User: A lone tyrosine sits in a loop between helices of my target, a DUF465 domain-containing protein from Adhaeribacter.

Target sequence: MDKHAKLKELREHLAAFEEETQENNREVAAICQRMLDGKVYGDEANVISQKNSRLKSLEELKIKKRREIKEVESSLQQPLFKS

Starting nanobody: EVQLVESGGGLVQPGGSLRLSCAASDYTFGAGWMGWYRQAPGKGREFVAAITSNGRTGYADSVKGRFTISRDNSKNTVYLQMNSLRAEDTAVYYCAALITEDPAYFYWGQGTQVTVSS

How do they meet?

Expert: The structures and binding outcomes here all come from computer models, not measurements. Numbering runs sequentially along each chain, not by an antibody scheme.

That tyrosine, target Tyr41, lies against the nanobody's Trp33, Phe47 and Ala50. The nanobody's CDR3 loop reaches the helices, touching target Cys32, Met35 and Leu36 on one side and Ala45, Ile48 and Asn52 on the other. This design is our initial reference.

User: Is the nanobody with Tyr105Val, in CDR3, predicted to be the better binder?

Expert: No, predicted worse. Tyr105 rests against target Asn52, whereas the valine candidate has no reliable docking position. A short, branched side chain may cover too little of the helix.

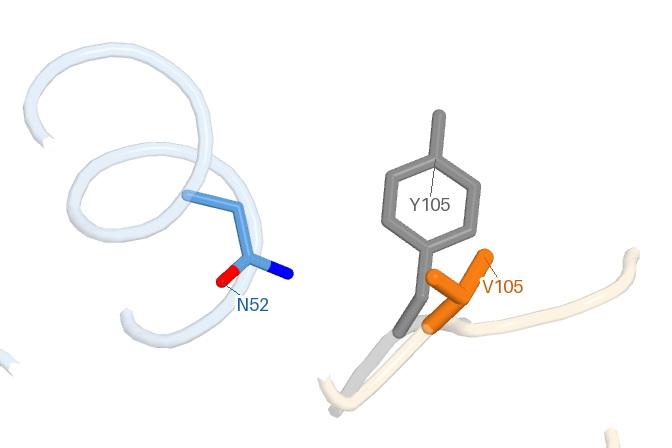
Tyr105Val near target Asn52, with the old side chain gray, the new one orange and target residues blue. Throughout, dashed lines are the polar contacts of just the one model drawn; only those that persist from model to model count as bonds in the text.

User: Is Thr100Leu + Tyr105Phe a stronger binder than the reference?

Expert: No, weaker in the model. Thr100 touches target Leu36 and Tyr105 touches target Asn52. Both CDR3 mutations remove a hydroxyl, but the resulting complex is too uncertain to show which matters.

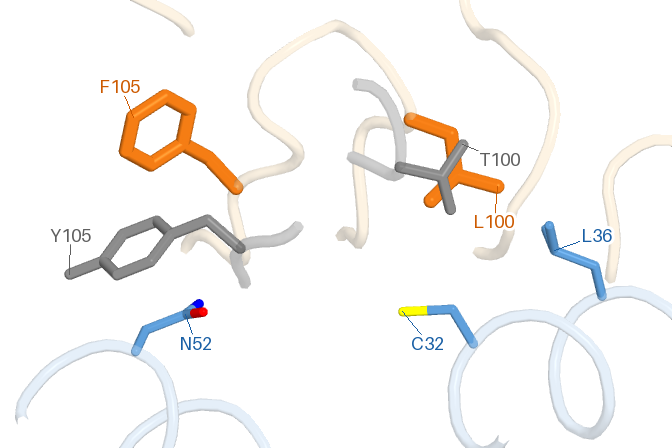
Thr100Leu + Tyr105Phe overlaid on the reference pose, with target Cys32, Leu36 and Asn52.

User: How does Tyr105Arg compare with the reference in affinity?

Expert: It is predicted to fall short. No dependable arrangement replaces the ring's contact with target Asn52. Arginine has length, but a flexible, charged chain may be a poor substitute for a broad aromatic face.

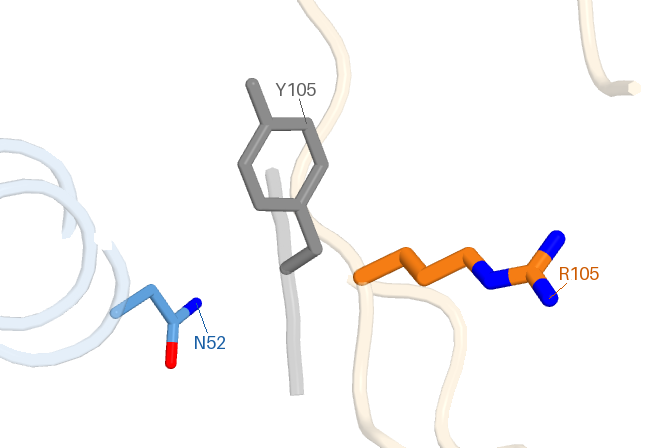
Tyr105Arg superimposed on the reference pose beside target Asn52.

User: Is Ala50Asp, in CDR2, a tighter or a looser binder?

Expert: Looser, by prediction. Ala50 sits against target Tyr41, and with aspartate the nanobody finds no settled position. Extra bulk and a partly buried charge could both be costly beside that ring.

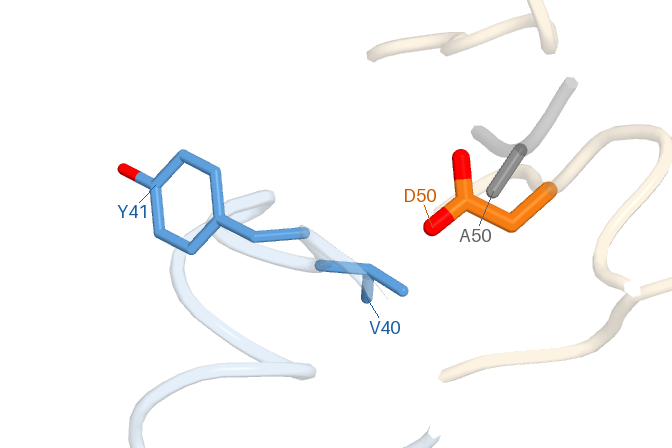
Ala50Asp with target Val40 and Tyr41.

User: How does Phe29Gly + Ala104Tyr + Phe106Ile affect the bound state?

Expert: The modelled bound state is greatly stabilised, and this becomes the reference. In CDR3, Tyr104 keeps alanine's backbone hydrogen bond to target Asn52 and adds packing against Val28, Ala29 and Cys32, a largely nonpolar patch. Ile106 retains target Ala45 and Ile48 but gives up Met35. Position 29, in CDR1, has no steady contact before or after.

Framework residues Tyr37 and Arg45 gain hydrogen bonds to target Ala45 and Asn46 respectively, while nanobody Thr100 leaves target Leu36. Covering the nonpolar patch plausibly helps, but no single mutation can take the credit.

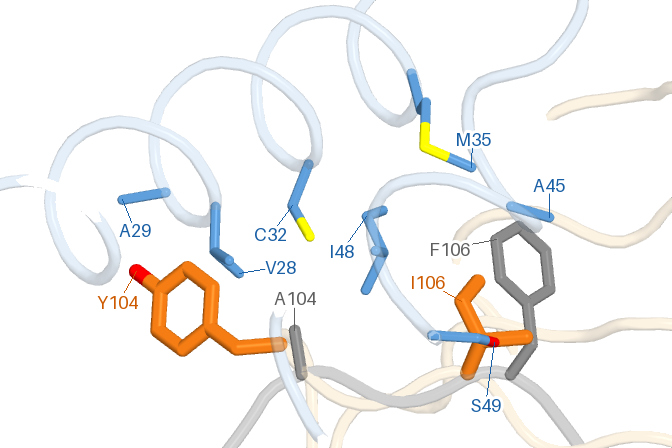
Ala104Tyr and Phe106Ile with target Val28, Ala29, Cys32, Met35, Ala45, Ile48 and Ser49.

User: Would Pro103Val + Tyr104Met be a stronger or a weaker candidate?

Expert: Much weaker, the prediction suggests. Pro103 only grazes target Cys32, while Tyr104 covers the patch around it. Replacing both rings may loosen CDR3, though the candidate yields no trustworthy structure to check that against.

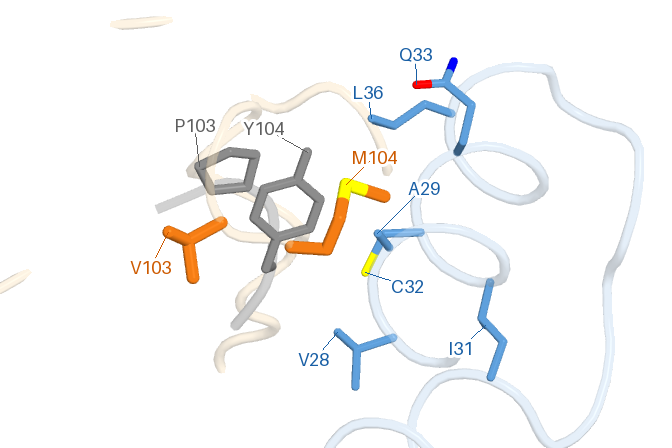
Pro103Val + Tyr104Met overlaid on the reference pose, near target Val28, Ala29, Cys32 and Leu36.

User: Is Tyr104Pro predicted to be the better binder?

Expert: Yes, predicted better, so it is the new reference. Proline loses target Ala29 but keeps Val28, Cys32 and the backbone hydrogen bond to Asn52. Elsewhere, nanobody Pro103 reaches target Leu55, Trp33 meets target Ala45, and Arg56 hydrogen-bonds to the backbone of target Gly38. Adjacent prolines may hold CDR3 in a shape that seats the whole nanobody better.

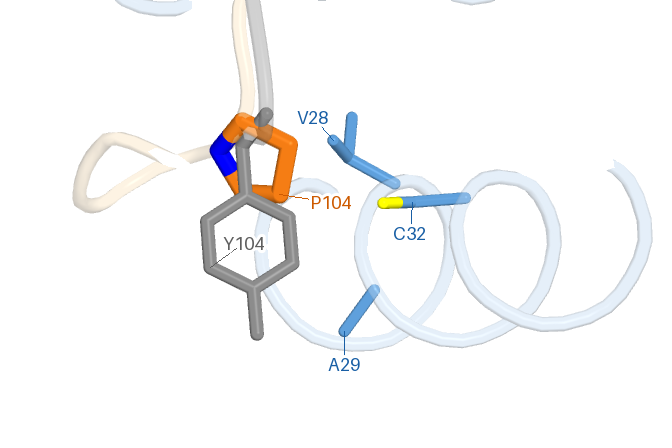
Tyr104Pro with target Val28, Ala29 and Cys32.

User: Is Ala50Arg + Leu98Tyr + Tyr105Trp stronger than the reference?

Expert: No, far weaker as modelled. In the reference, Ala50 touches target Tyr41, CDR3's Leu98 nestles against target Cys32, Met35 and Leu36, and Tyr105 contacts target Asn52 and hydrogen-bonds to Lys56. All three side chains grow, and no convincing complex emerges. Crowding is plausible, but its source is unresolved.

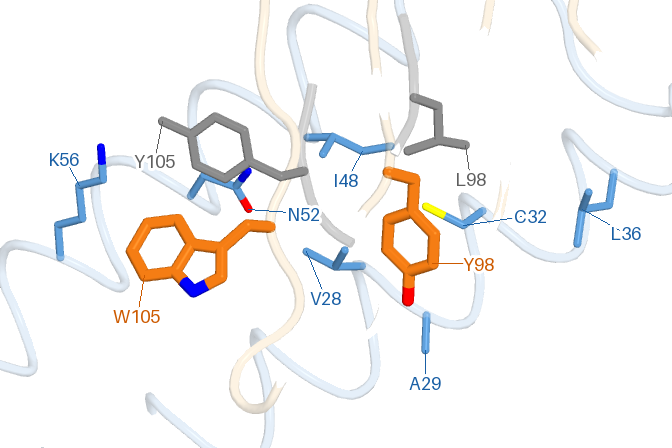
Leu98Tyr and Tyr105Trp amid target Val28, Cys32, Leu36, Ile48, Asn52 and Lys56.

User: How does Ala50Met + Arg56Asn + Ile106Trp compare in affinity?

Expert: It falls far short in the prediction, with no clear binding mode. Methionine adds bulk by target Tyr41, and tryptophan does so where Ile106 meets target Ala45 and Ile48. In CDR2, asparagine may be too short for Arg56's hydrogen bonds to the target backbone at Asp37 and Gly38. Any of these could contribute.

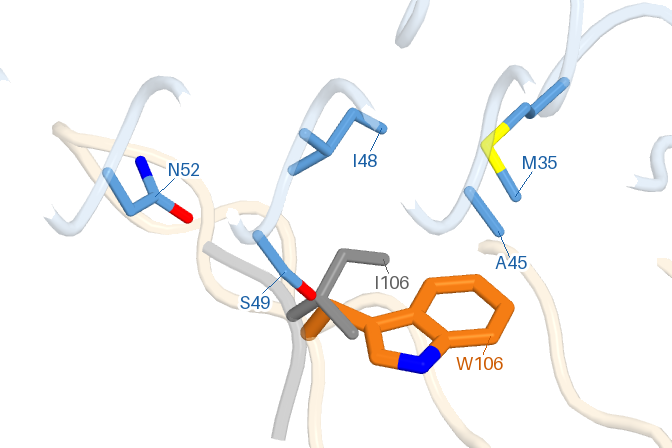
Ile106Trp with target Met35, Ala45, Ile48, Ser49 and Asn52.

User: Is Tyr105Trp alone tighter or looser?

Expert: Neither; predicted affinity is about that of the reference, which stays. Tryptophan still lies against target Asn52 but loses tyrosine's packing and hydrogen bond with Lys56. Unlike valine or arginine, it preserves an aromatic face, which may matter more than that bond.

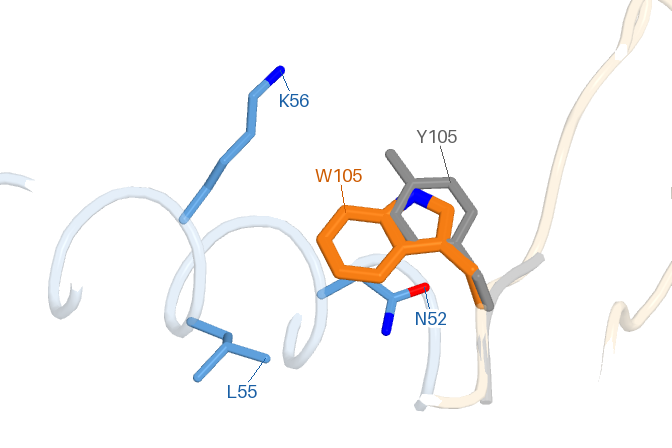
Tyr105Trp with target Asn52, Leu55 and Lys56.

User: What does Gly58Tyr + Leu98Tyr + Tyr105His do to the bound state?

Expert: It is strongly destabilised in the model, and the nanobody's placement is uncertain. CDR2's Gly58 just brushes target Tyr41 and Leu98 fits against target Cys32, Met35 and Leu36, so tyrosines could crowd either spot. Histidine also offers a smaller ring to target Asn52 and Lys56. These effects cannot be separated.

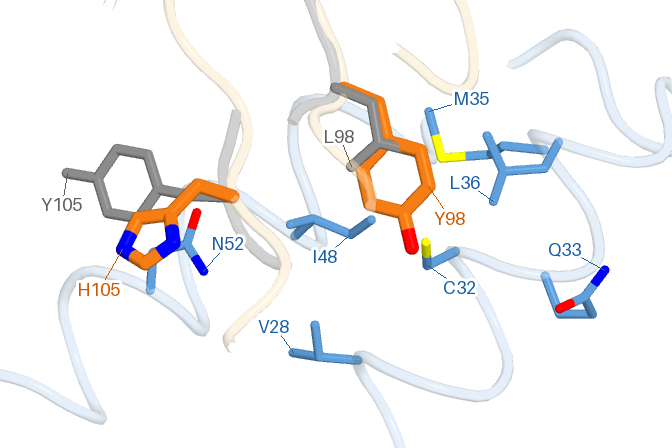
Leu98Tyr and Tyr105His superimposed on the reference pose, near target Cys32, Met35, Leu36 and Asn52.

User: Would Ala50Phe + Gly58Met be stronger or weaker?

Expert: Far weaker, going by the prediction. Both positions lose target Tyr41: Phe50 lies against target Gly38 and Val40 instead, and Met58 skims the same residues. The small originals may leave room for the tyrosine that larger side chains take away.

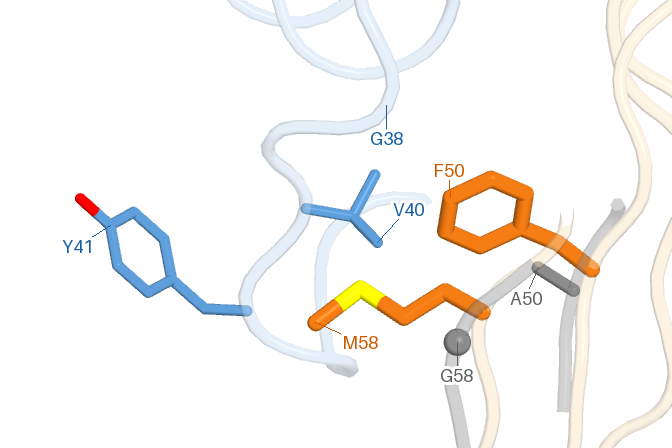
Ala50Phe + Gly58Met with target Gly38, Val40 and Tyr41.

User: Is Thr52Ser + Gly58Tyr, both in CDR2, predicted to bind better?

Expert: No, predicted much worse. Serine loses threonine's light contact with target Met35, Leu36 and Gly38. Tyr58 packs against target Gly38 and Val40 and hydrogen-bonds to the Gly38 backbone. However, nanobody Phe47 and Ala50 both lose target Tyr41, and Arg56 loses its bond to target Asp37. The new contacts apparently cannot repay those losses.

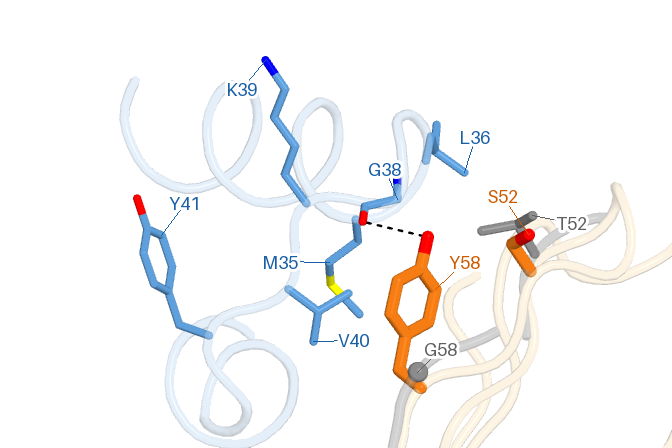
Thr52Ser + Gly58Tyr with target Met35, Leu36, Gly38, Val40 and Tyr41.

User: Is Leu98Arg + Ile106Asp stronger than the reference?

Expert: No, it is computed to be far weaker, without a credible docked structure. Both mutations put charge on nonpolar target surface: Cys32, Met35 and Leu36 for the first, Ala45 and Ile48 for the second. Stripping water from those charges is probably costly.

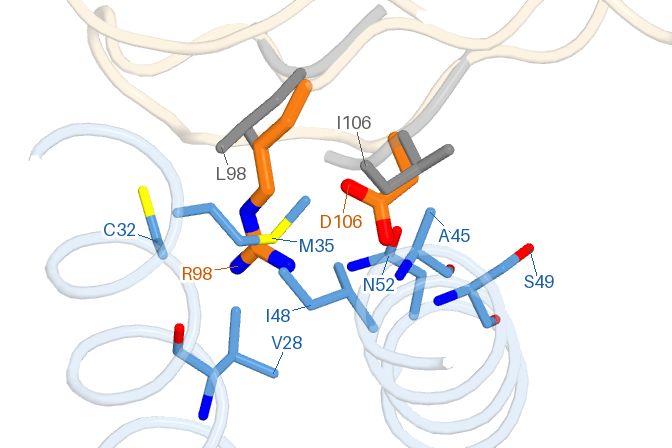
Leu98Arg + Ile106Asp overlaid on the reference pose, with target Cys32, Met35, Ala45 and Ile48.

User: How does Thr52Asn + Tyr105Val compare in affinity?

Expert: It is expected to fall short. The new asparagine hydrogen-bonds to the backbone of target Leu36, but nanobody Arg56 loses its bond to target Gly38. Valine keeps target Asn52 and loses Lys56. Since valine also fares worse in the starting design, it is a suspect, though asparagine's own effect is unknown.

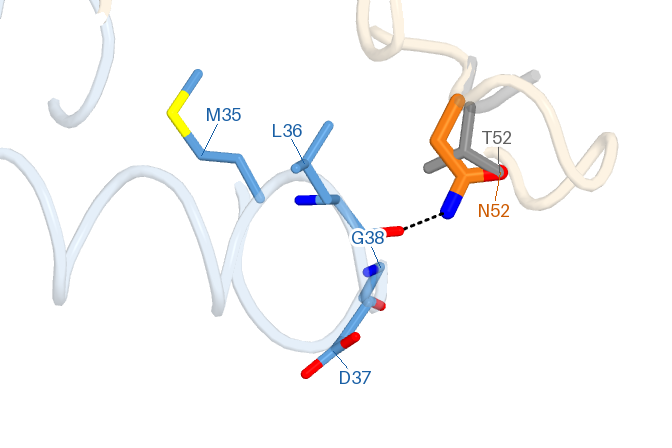
Thr52Asn with target Met35, Leu36, Asp37 and Gly38.

User: Is Ala50Tyr + Leu98Ile + Tyr105Phe tighter or looser?

Expert: Much looser, as predicted. Tyr50 still touches target Tyr41, Ile98 keeps target Cys32 and Met35 but loses Leu36, and Phe105 retains target Asn52 and Lys56 without the hydrogen bond. Nanobody Pro104 gains target Ala29, yet Trp33 loses target Ala45, and Tyr37 and Arg45 lose contacts with target Asn46. The nanobody seems to sit differently, though the responsible mutation is unclear.

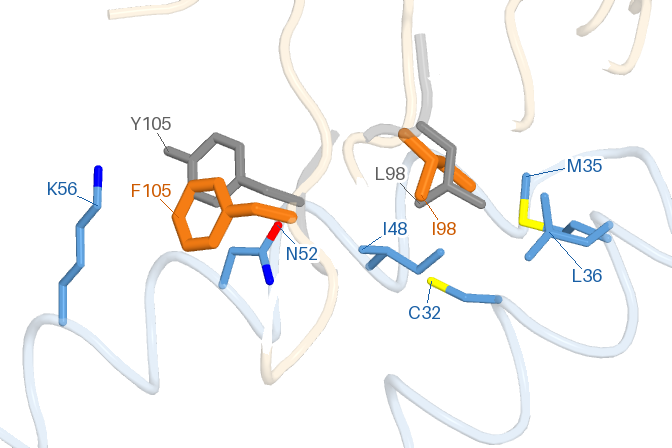
Leu98Ile and Tyr105Phe with target Cys32, Met35, Leu36, Ile48, Asn52 and Lys56.

User: How would you characterise the impact of Thr52Leu + Tyr105Trp on the bound state?

Expert: It is predicted to be stabilised, making this the reference. Leucine turns threonine's glancing contact into packing against target Leu36, a good nonpolar match. Trp105 lacks tyrosine's hydrogen bond but spans target Asn52, Leu55 and Lys56, and nanobody Pro103 gains target Asn25. Tryptophan alone makes little difference, so leucine probably supplies the gain, by itself or in cooperation with it.

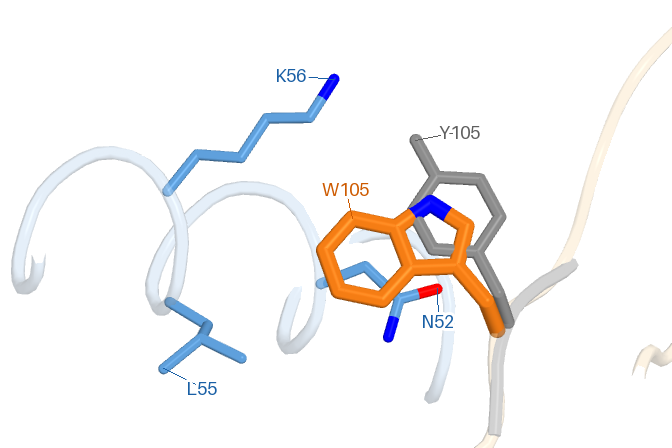
Tyr105Trp beside target Asn52, Leu55 and Lys56.

User: Which design is best overall?

Expert: That one, carrying Phe29Gly + Thr52Leu + Ala104Pro + Tyr105Trp + Phe106Ile. It is predicted to bind far better than the start, with a confidently modelled interface.

Final nanobody: EVQLVESGGGLVQPGGSLRLSCAASDYTGGAGWMGWYRQAPGKGREFVAAILSNGRTGYADSVKGRFTISRDNSKNTVYLQMNSLRAEDTAVYYCAALITEDPPWIYWGQGTQVTVSS

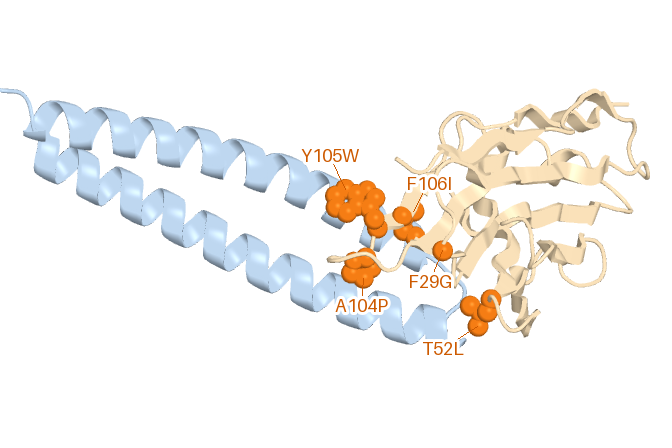
The final complex, with the target pale blue, the nanobody pale orange and side chains that differ from the start as orange spheres.

User: What does this target want from a binder?

Expert: The predictions favor nonpolar cover on its helices and room for its tyrosine. Nanobody Leu98 covers target Cys32, Met35 and Leu36, with Leu52 joining at Leu36. Rigid Pro103 and Pro104 meet target Asn25, Val28, Cys32 and Leu55. A large aromatic at nanobody position 105 suits target Asn52 and Lys56, while Ile106 fits target Ala45 and Ile48. The CDR3 backbone hydrogen-bonds to target Asn52, and framework Tyr37, Arg45 and Trp108 add bonds along the target from Gly42 to Ser49.

Around target Tyr41, the models favor keeping nanobody Phe47 with small Ala50 and Gly58. They disfavor bulk or charge at position 50, bulk at 58, charge at 98 and 106, and valine or arginine at 105. Much of that caution comes from combined mutations, so it is firmest for Ala50Asp, Tyr105Val and Tyr105Arg, each of which is predicted to weaken binding on its own.